# Antibody variants against a Pseudomonas thiaminase-2/PQQC domain-containing protein

The target is a thiaminase-2/PQQC domain-containing protein from Pseudomonas: MPSKAFIKGFRHELANRAFAFLAVGRMAERLDGDARGLFWKTYLDLEVFNGPRYEAAARRWGLGVTPGIASRLKAWAVSSVPKACHGLLLKVVYRETLKYLEWLKDLRRQGPADARAFLDYMVHQEEVQIEMMRIALSGRYSEITGSADDFFLKYNGRVLLFNDGEPCTFD

The starting antibody Fv, numbered sequentially along each chain: VH: EVQLVESGAEVKKPGSSVKVSCKASGYSLRSTANHWVRQAPGQGLEWMGGIVVREDKTYYAQKFQGRVTITADESTSTAYMELSSLRSEDTAVYYCAREGYRYYRQQVVWGQGTTVTVSS VL: QSALTQPASVSGSLGQSVTISCTGTSSDVGGGYYVSWYQQHPGKAPNLMIYESTRASGVSNRFSGSKSGNTASLTISGLQAEDEADYYCSSYTSANHLVFGGGTKLTVL

Predicted complex (target, then binder):
Amino acid sequence: MPSKAFIKGFRHELANRAFAFLAVGRMAERLDGDARGLFWKTYLDLEVFNGPRYEAAARRWGLGVTPGIASRLKAWAVSSVPKACHGLLLKVVYRETLKYLEWLKDLRRQGPADARAFLDYMVHQEEVQIEMMRIALSGRYSEITGSADDFFLKYNGRVLLFNDGEPCTFD
Amino acid sequence: EVQLVESGAEVKKPGSSVKVSCKASGYSLRSTANHWVRQAPGQGLEWMGGIVVREDKTYYAQKFQGRVTITADESTSTAYMELSSLRSEDTAVYYCAREGYRYYRQQVVWGQGTTVTVSS
Amino acid sequence: QSALTQPASVSGSLGQSVTISCTGTSSDVGGGYYVSWYQQHPGKAPNLMIYESTRASGVSNRFSGSKSGNTASLTISGLQAEDEADYYCSSYTSANHLVFGGGTKLTVL
Repeated sequence: MPSKAFIKGFRHELANRAFAFLAVGRMAERLDGDARGLFWKTYLDLEVFNGPRYEAAARRWGLGVTPGIASRLKAWAVSSVPKACHGLLLKVVYRETLKYLEWLKDLRRQGPADARAFLDYMVHQEEVQIEMMRIALSGRYSEITGSADDFFLKYNGRVLLFNDGEPCTFD
Repeated sequence: EVQLVESGAEVKKPGSSVKVSCKASGYSLRSTANHWVRQAPGQGLEWMGGIVVREDKTYYAQKFQGRVTITADESTSTAYMELSSLRSEDTAVYYCAREGYRYYRQQVVWGQGTTVTVSS
Repeated sequence: QSALTQPASVSGSLGQSVTISCTGTSSDVGGGYYVSWYQQHPGKAPNLMIYESTRASGVSNRFSGSKSGNTASLTISGLQAEDEADYYCSSYTSANHLVFGGGTKLTVL
């Protein structure tokens, strides 16, 4: 059974995933046809890919995945930044995501041992976000999909990142 | 547009080997998992194995372990499947299939199939 | 051979609905691995129709997928003549292998 501290932290991570899905979705729509839009579309691909995997984890620990009102308002506010301010927005998001990654690594350390594969996924998907942001900040938009594709291939066809049954105890 | 083009039909004698190619256009082999699936006449689909080029890993169905070799050449964007010690039961259509994730969903693209006939 | 179990054939009248079942084990379908559905017309390569509950690009909303326990289901509503084909389910296994069902021939009456 996970600790109360871990469950509180993971509930925050779930809220952050719900926020990201809404914000990124709206940004992808707003920048459709814009060269910068490839970043947001790829990020949306990542958040849609995350959905079933995070839902499985939430269900395992009796938590909901529905975004609350606060998450919806935050997503709307962030995704309403004028297009002219996109570069500044991206720099701020990148800086905040670097901080959030360190917080996620600490959350992983608090997590239950039987969820290690999912917790590694949780950290890895954030690392992919950071790499996509770094590429976008350098202006190399055509290169964004490569790191996302590597991540998708790694987890392709595997939704359960826990041992849902008891491990085989050969050894 | 992603297309997979397989090599042409082959007629082989028992005991020989066949090597089928699958050339991808419009994408890199490193972006996808590449599977081989065969279908004997009037029968269902049977997975033989696959390759994940980025991870340098191949996977083989237990039934074909030891007889099948799957490789890839990134410079030509071509995957290969070689089946050795052919028998008449290996007469089938051999498909390659590309599996990846893009545009919010899984994508699976199939080659046109390669007919391999094993007869004396 | 841990093939997934499908009925050999199903039939339905134009405009009706049919459901094709796909039964596996706790090591594949029941193990939380995604189930995919493929349609194959005679002489053609298979085409992906459904991945778990998500339709592939360009697939009509008449096709839907669901899963409960060790069994996945493909439902086709509003049957049309073009739906007459062979249908295969597949799943990953705990050994990271792919397995297919035996296939179901759908006849539209």

All structures and binding changes here are computed predictions, not laboratory measurements.

## The heavy-chain loops and CDR-L1

Heavy Tyr104 rests against target Leu44, Asp45 and Val48, and its backbone hydrogen-bonds to Asp45. Does Y104T improve or worsen predicted binding?

It worsens it, so the starting design remains the parent, the best so far, on which each variant is built. The variant cannot be placed reliably on the target, suggesting that this parent needs the ring's broad contact with the helix.

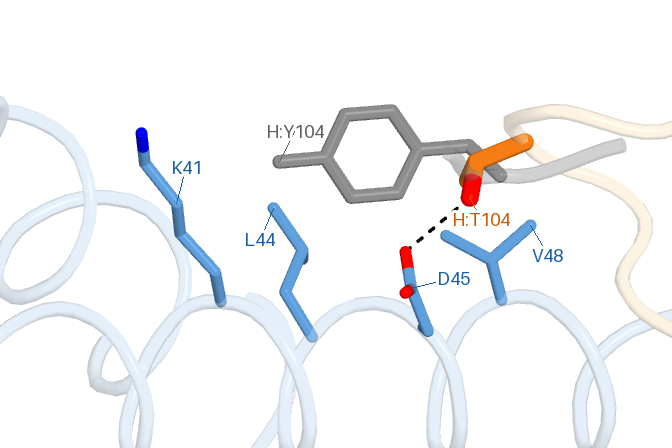
Heavy Y104T, with the old side chain gray, the new one orange, and target Lys41, Leu44, Asp45 and Val48 blue. Throughout, dashed lines are the polar contacts of just the one model drawn; the text goes by what most predictions agree on, which may be fewer bonds.

Heavy Ser31 only grazes target Asp149 and Leu153. Is S31D expected to bind at least as well as the parent?

No, it falls short, and no dependable pose emerges. A negative charge this near target Asp149 is probably repelled.

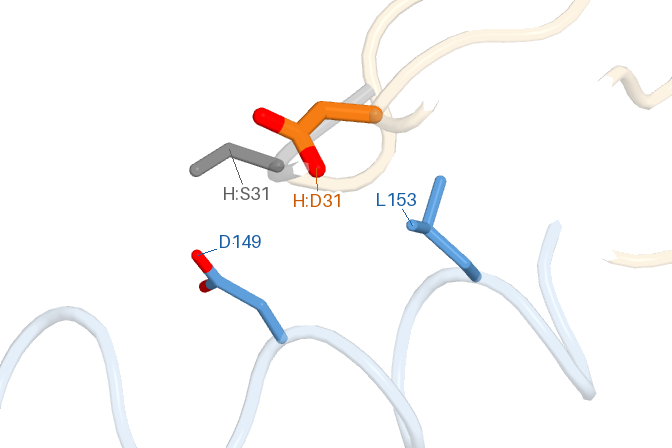
Heavy S31D beside target Asp149 and Leu153.

Heavy Y104H/light G31W replaces the tyrosine lying on target Leu44, Asp45 and Val48, and a glycine that brushes target Leu160. Is predicted binding weaker or stronger?

Weaker, with an uncertain pose. Histidine offers less nonpolar surface and tryptophan may crowd the light loop, but neither swap can be blamed alone.

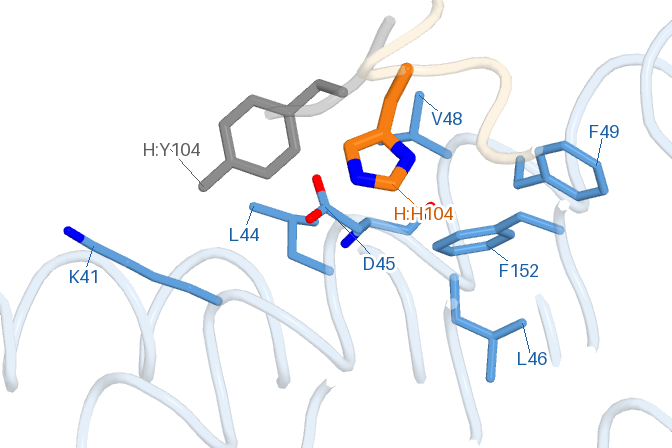
Heavy Y104H laid onto the parent's pose, near target Leu44, Asp45, Val48 and Phe49.

Heavy Arg54 forms a salt bridge with target Asp150, while heavy Tyr101 nestles against target Asp45, Phe49 and Phe152. Does R54P/Y101R hurt modelled binding?

Yes, it hurts, and the antibody finds no convincing position. Losing the charge pair, losing the aromatic packing or constraining a loop with proline could each be responsible.

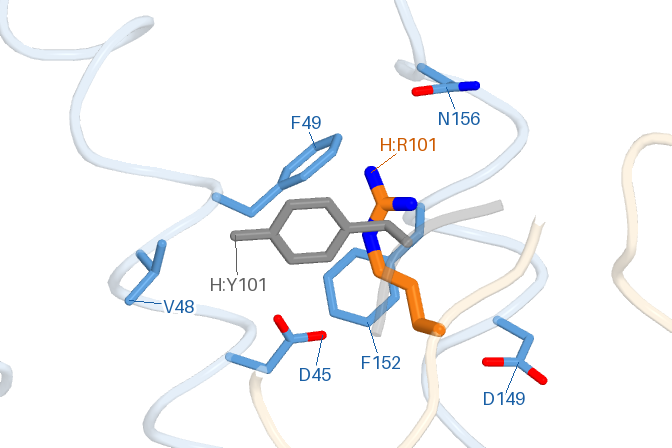
Heavy Y101R among target Asp45, Phe49, Asp149 and Phe152.

## CDR-L1 and the base of CDR-H3

Light Tyr34 leans on target Val159. Is Y34R predicted to improve or worsen binding?

It improves it greatly, and this variant becomes the parent. The arginine hydrogen-bonds to target Asn156, and its backbone pairs with that of target Gly157. Light Gly32 gains a backbone bond to target Leu160, light Glu52 meets target Val159, and heavy Arg54 reaches target Leu153. Heavy Tyr101 and Tyr104 lose contact with target Asp45, but the polar grip on the target's loop seems to outweigh that.

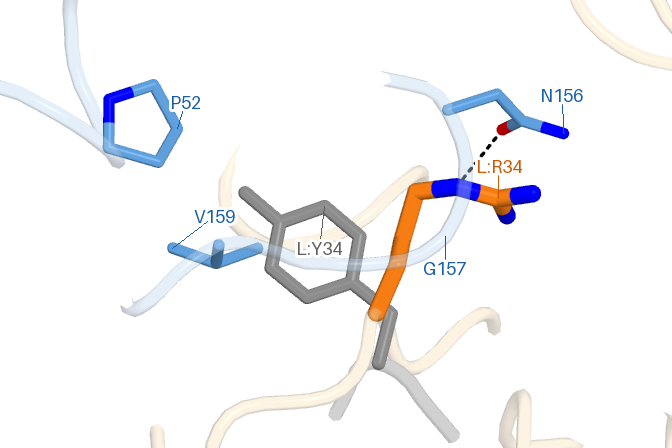
Light Y34R with target Asn156, Gly157 and Val159.

Heavy Gly100 makes no lasting contact with the target. Does G100F at least match the parent's predicted binding?

Yes, it far surpasses it and is carried forward. The phenylalanine makes no lasting contact either, but heavy Tyr101 now engages target Asp45 and the Phe49 backbone, and heavy Tyr104 recovers its backbone bond to Asp45. Heavy Arg54 and Arg102 lose their packing on target Leu153 and Thr145, respectively. Light Arg34 loses a hydrogen bond to target Asn156, though it holds that residue's backbone. Replacing a flexible glycine may steady CDR-H3.

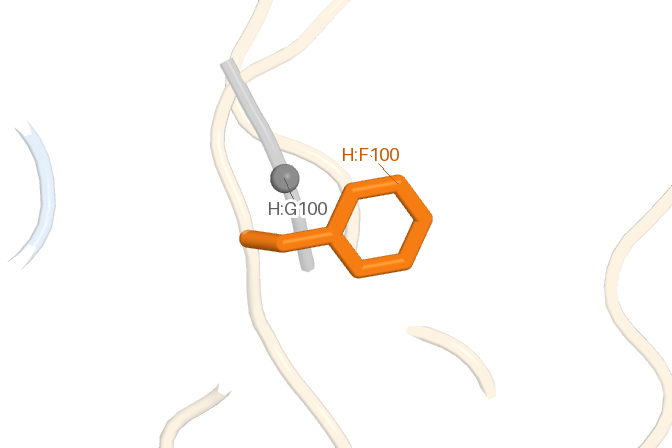
Heavy G100F, with no target residue near enough to draw.

Light Arg34 hydrogen-bonds to the backbones of target Asn156 and Gly157. Is the binder with R34H predicted to be weaker or stronger?

Much weaker, so arginine stays. Histidine touches Gly157 but makes neither bond, the pose shifts, and light Gly32 loses its backbone bond to target Leu160. A short, rigid ring probably cannot reproduce arginine's reach.

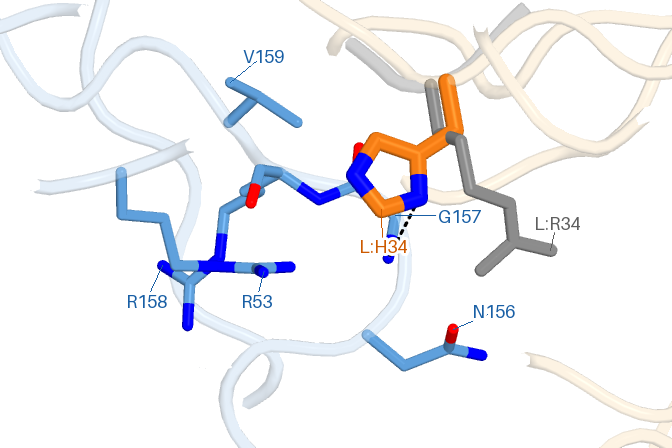
Light R34H with target Asn156, Gly157, Arg158 and Val159.

Light Gly31 skims target Arg158 and Leu160. Does G31K hurt computed binding?

Yes, and the swap is dropped. Lysine lies against Leu160 and bonds to the backbone of target Asn163, and the shifted pose adds contacts elsewhere. However, heavy Tyr101 loses its Asp45 packing and Phe49 hydrogen bond on the target, and light Gly32 loses its backbone bond to target Val159. Those contacts apparently matter more than the new ones.

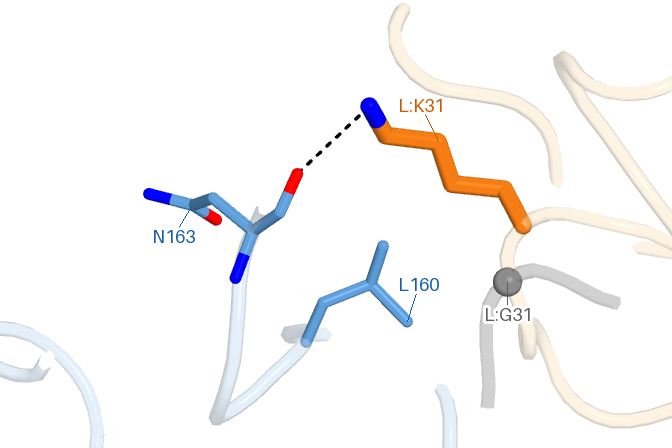
Light G31K beside target Leu160 and Asn163.

## CDR-H1 and CDR-H3

Heavy Tyr27 hydrogen-bonds to target Asp149, and heavy Thr32 just reaches target Leu153. Does Y27R/T32W improve or worsen predicted binding?

It improves it, and both swaps enter the parent. Heavy Arg27 has no stable target contact and heavy Trp32 only grazes Leu153, so the contacts explain neither the gain nor which swap supplies it.

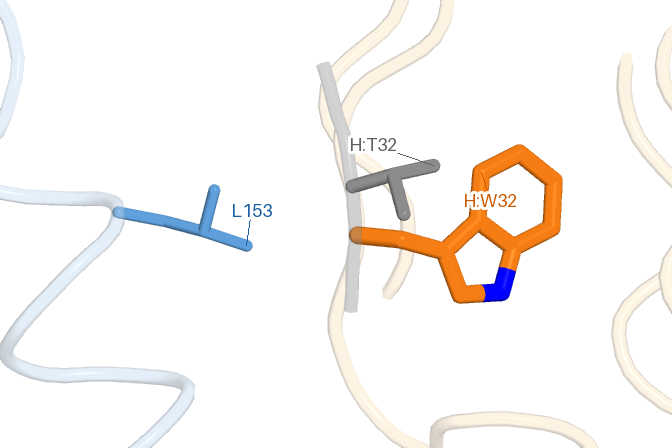
Heavy T32W beside target Leu153.

In this parent, heavy Tyr104 lies against target Leu44, Asp45 and Val48. Is Y104T expected to bind at least as well here?

Yes, it surpasses the parent and replaces it. Threonine keeps the packing on Leu44 and Val48 and the backbone bond to Asp45. The same swap hurt the starting design, so perhaps a compact side chain suits this spot only once the rest of the interface is secure.

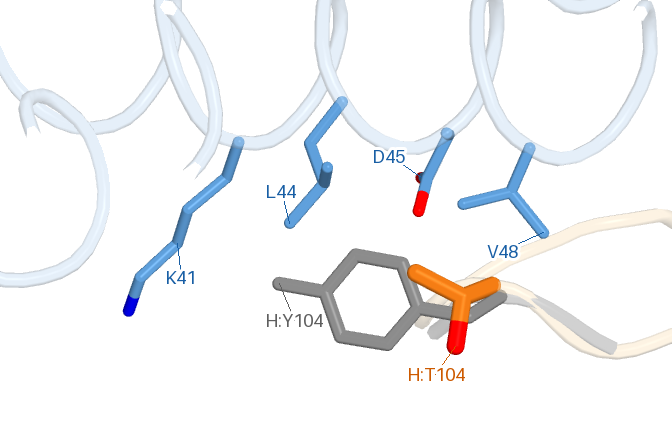
Heavy Y104T with target Lys41, Leu44, Asp45 and Val48.

## The light-chain loops and CDR-H1

Light Tyr92 covers target Gly157. Is modelled binding weaker or stronger with Y92G?

Far weaker, with no trustworthy pose, so tyrosine stays. A target glycine leaves its backbone open to a flat ring, and removing that ring probably opens a gap.

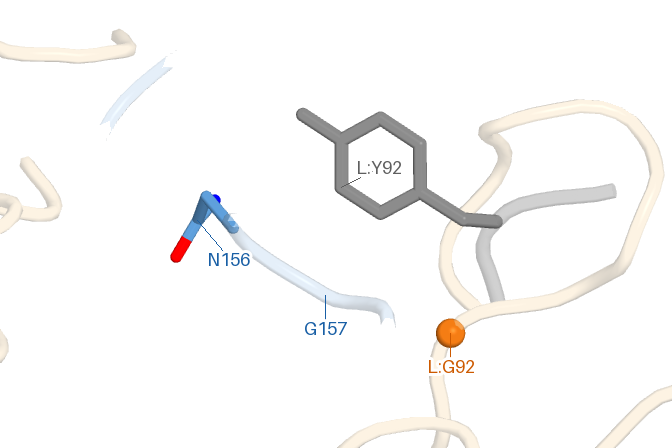
Light Y92G near target Asn156 and Gly157.

Heavy Trp32 has only glancing contact with target Leu153. Does reverting it with W32T hurt predicted binding?

Yes, so tryptophan is kept. Threonine grazes Leu153 too, but the antibody adopts a different pose. This variant isolates position 32, suggesting that tryptophan's bulk helps shape the binding loops.

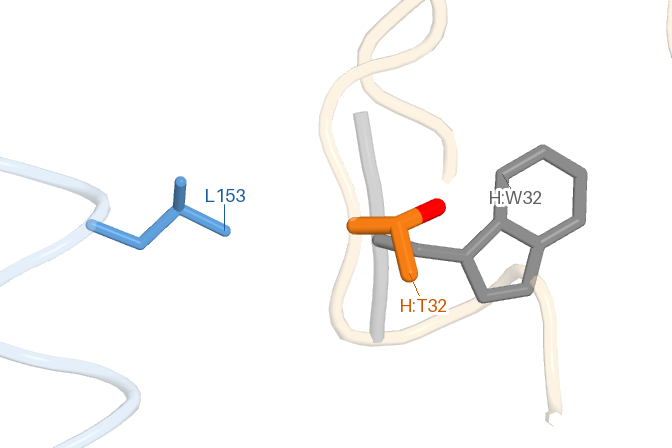
Heavy W32T near target Leu153, with the parent laid onto the variant's pose.

Light Arg34 holds the backbones of target Asn156 and Gly157. Does R34I improve or worsen expected binding?

It worsens it, and the parent stands. Isoleucine keeps the Gly157 bond and adds packing on target Val159, but its side chain cannot hydrogen-bond to Asn156. Heavy Val52 and light Tyr51 gain target contacts, while light Glu52 loses Val159. Nonpolar packing seems an incomplete substitute for arginine's polar reach.

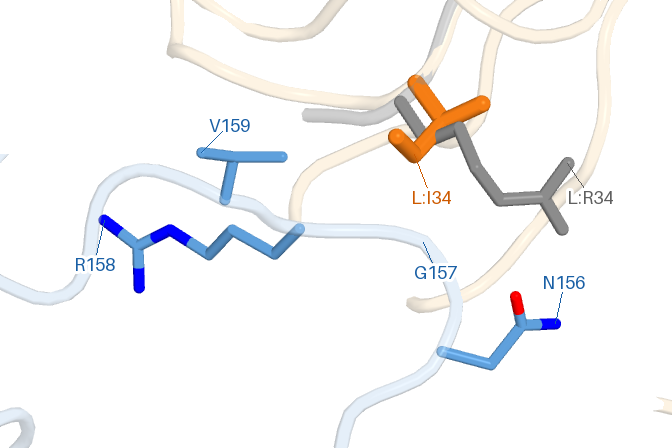
Light R34I with target Asn156, Gly157, Arg158 and Val159.

Heavy Trp32 sits at the edge of target Leu153. Does W32K at least equal the parent in predicted binding?

No, it falls far short, and its placement is unreliable. Like threonine, lysine lacks the broad ring that may support the loops, and it also brings a charge near a nonpolar leucine.

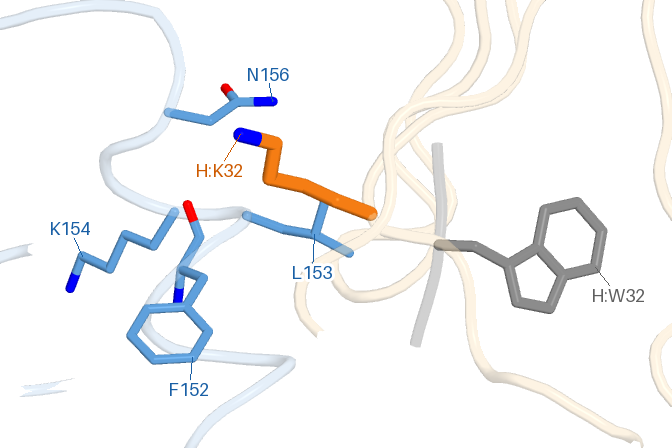
Heavy W32K laid onto the parent's pose, near target Phe152, Leu153, Lys154 and Asn156.

## The whole interface

Which design comes out best?

It carries heavy Y27R/T32W/G100F/Y104T and light Y34R, and is predicted to bind far better than the start, with a confidently modelled interface: VH: EVQLVESGAEVKKPGSSVKVSCKASGRSLRSWANHWVRQAPGQGLEWMGGIVVREDKTYYAQKFQGRVTITADESTSTAYMELSSLRSEDTAVYYCAREFYRYTRQQVVWGQGTTVTVSS VL: QSALTQPASVSGSLGQSVTISCTGTSSDVGGGYRVSWYQQHPGKAPNLMIYESTRASGVSNRFSGSKSGNTASLTISGLQAEDEADYYCSSYTSANHLVFGGGTKLTVL

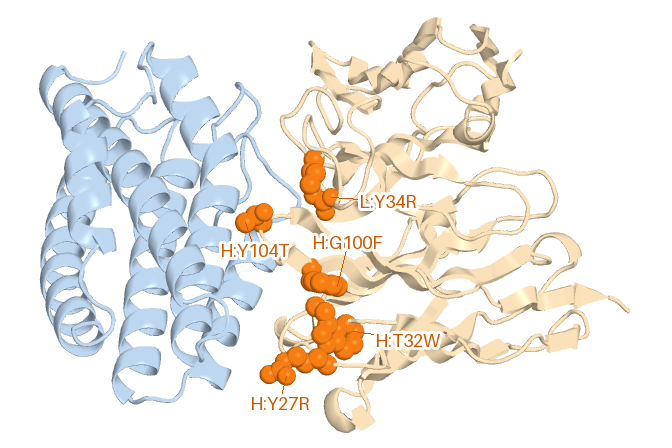
The final complex, with the target pale blue, the binder pale orange, and side chains that differ from the start as orange spheres.

What does this target want from a binder?

On the target's helices, the favored design pairs positive charges with acids: heavy Arg54 with target Asp150, and heavy Arg102 with target Asp149. Heavy Tyr101 sets an aromatic ring against target Phe49 and Phe152. None of these is tested alone. The backbones of heavy Tyr103 and Thr104 bond to target Asp45, although threonine is preferred at 104 only with the other swaps present.

Along the target's loop from Asn156 to Leu160, the predictions favor a long hydrogen-bond donor at light Arg34, a ring at light Tyr92, and backbone pairing through light Gly32. They also favor aromatic bulk at heavy Trp32 and Phe100, which hardly meet the target.

They disfavor aspartate at heavy 31, threonine or lysine at heavy 32, lysine at light 31, glycine at light 92, and tyrosine, histidine or isoleucine at light 34.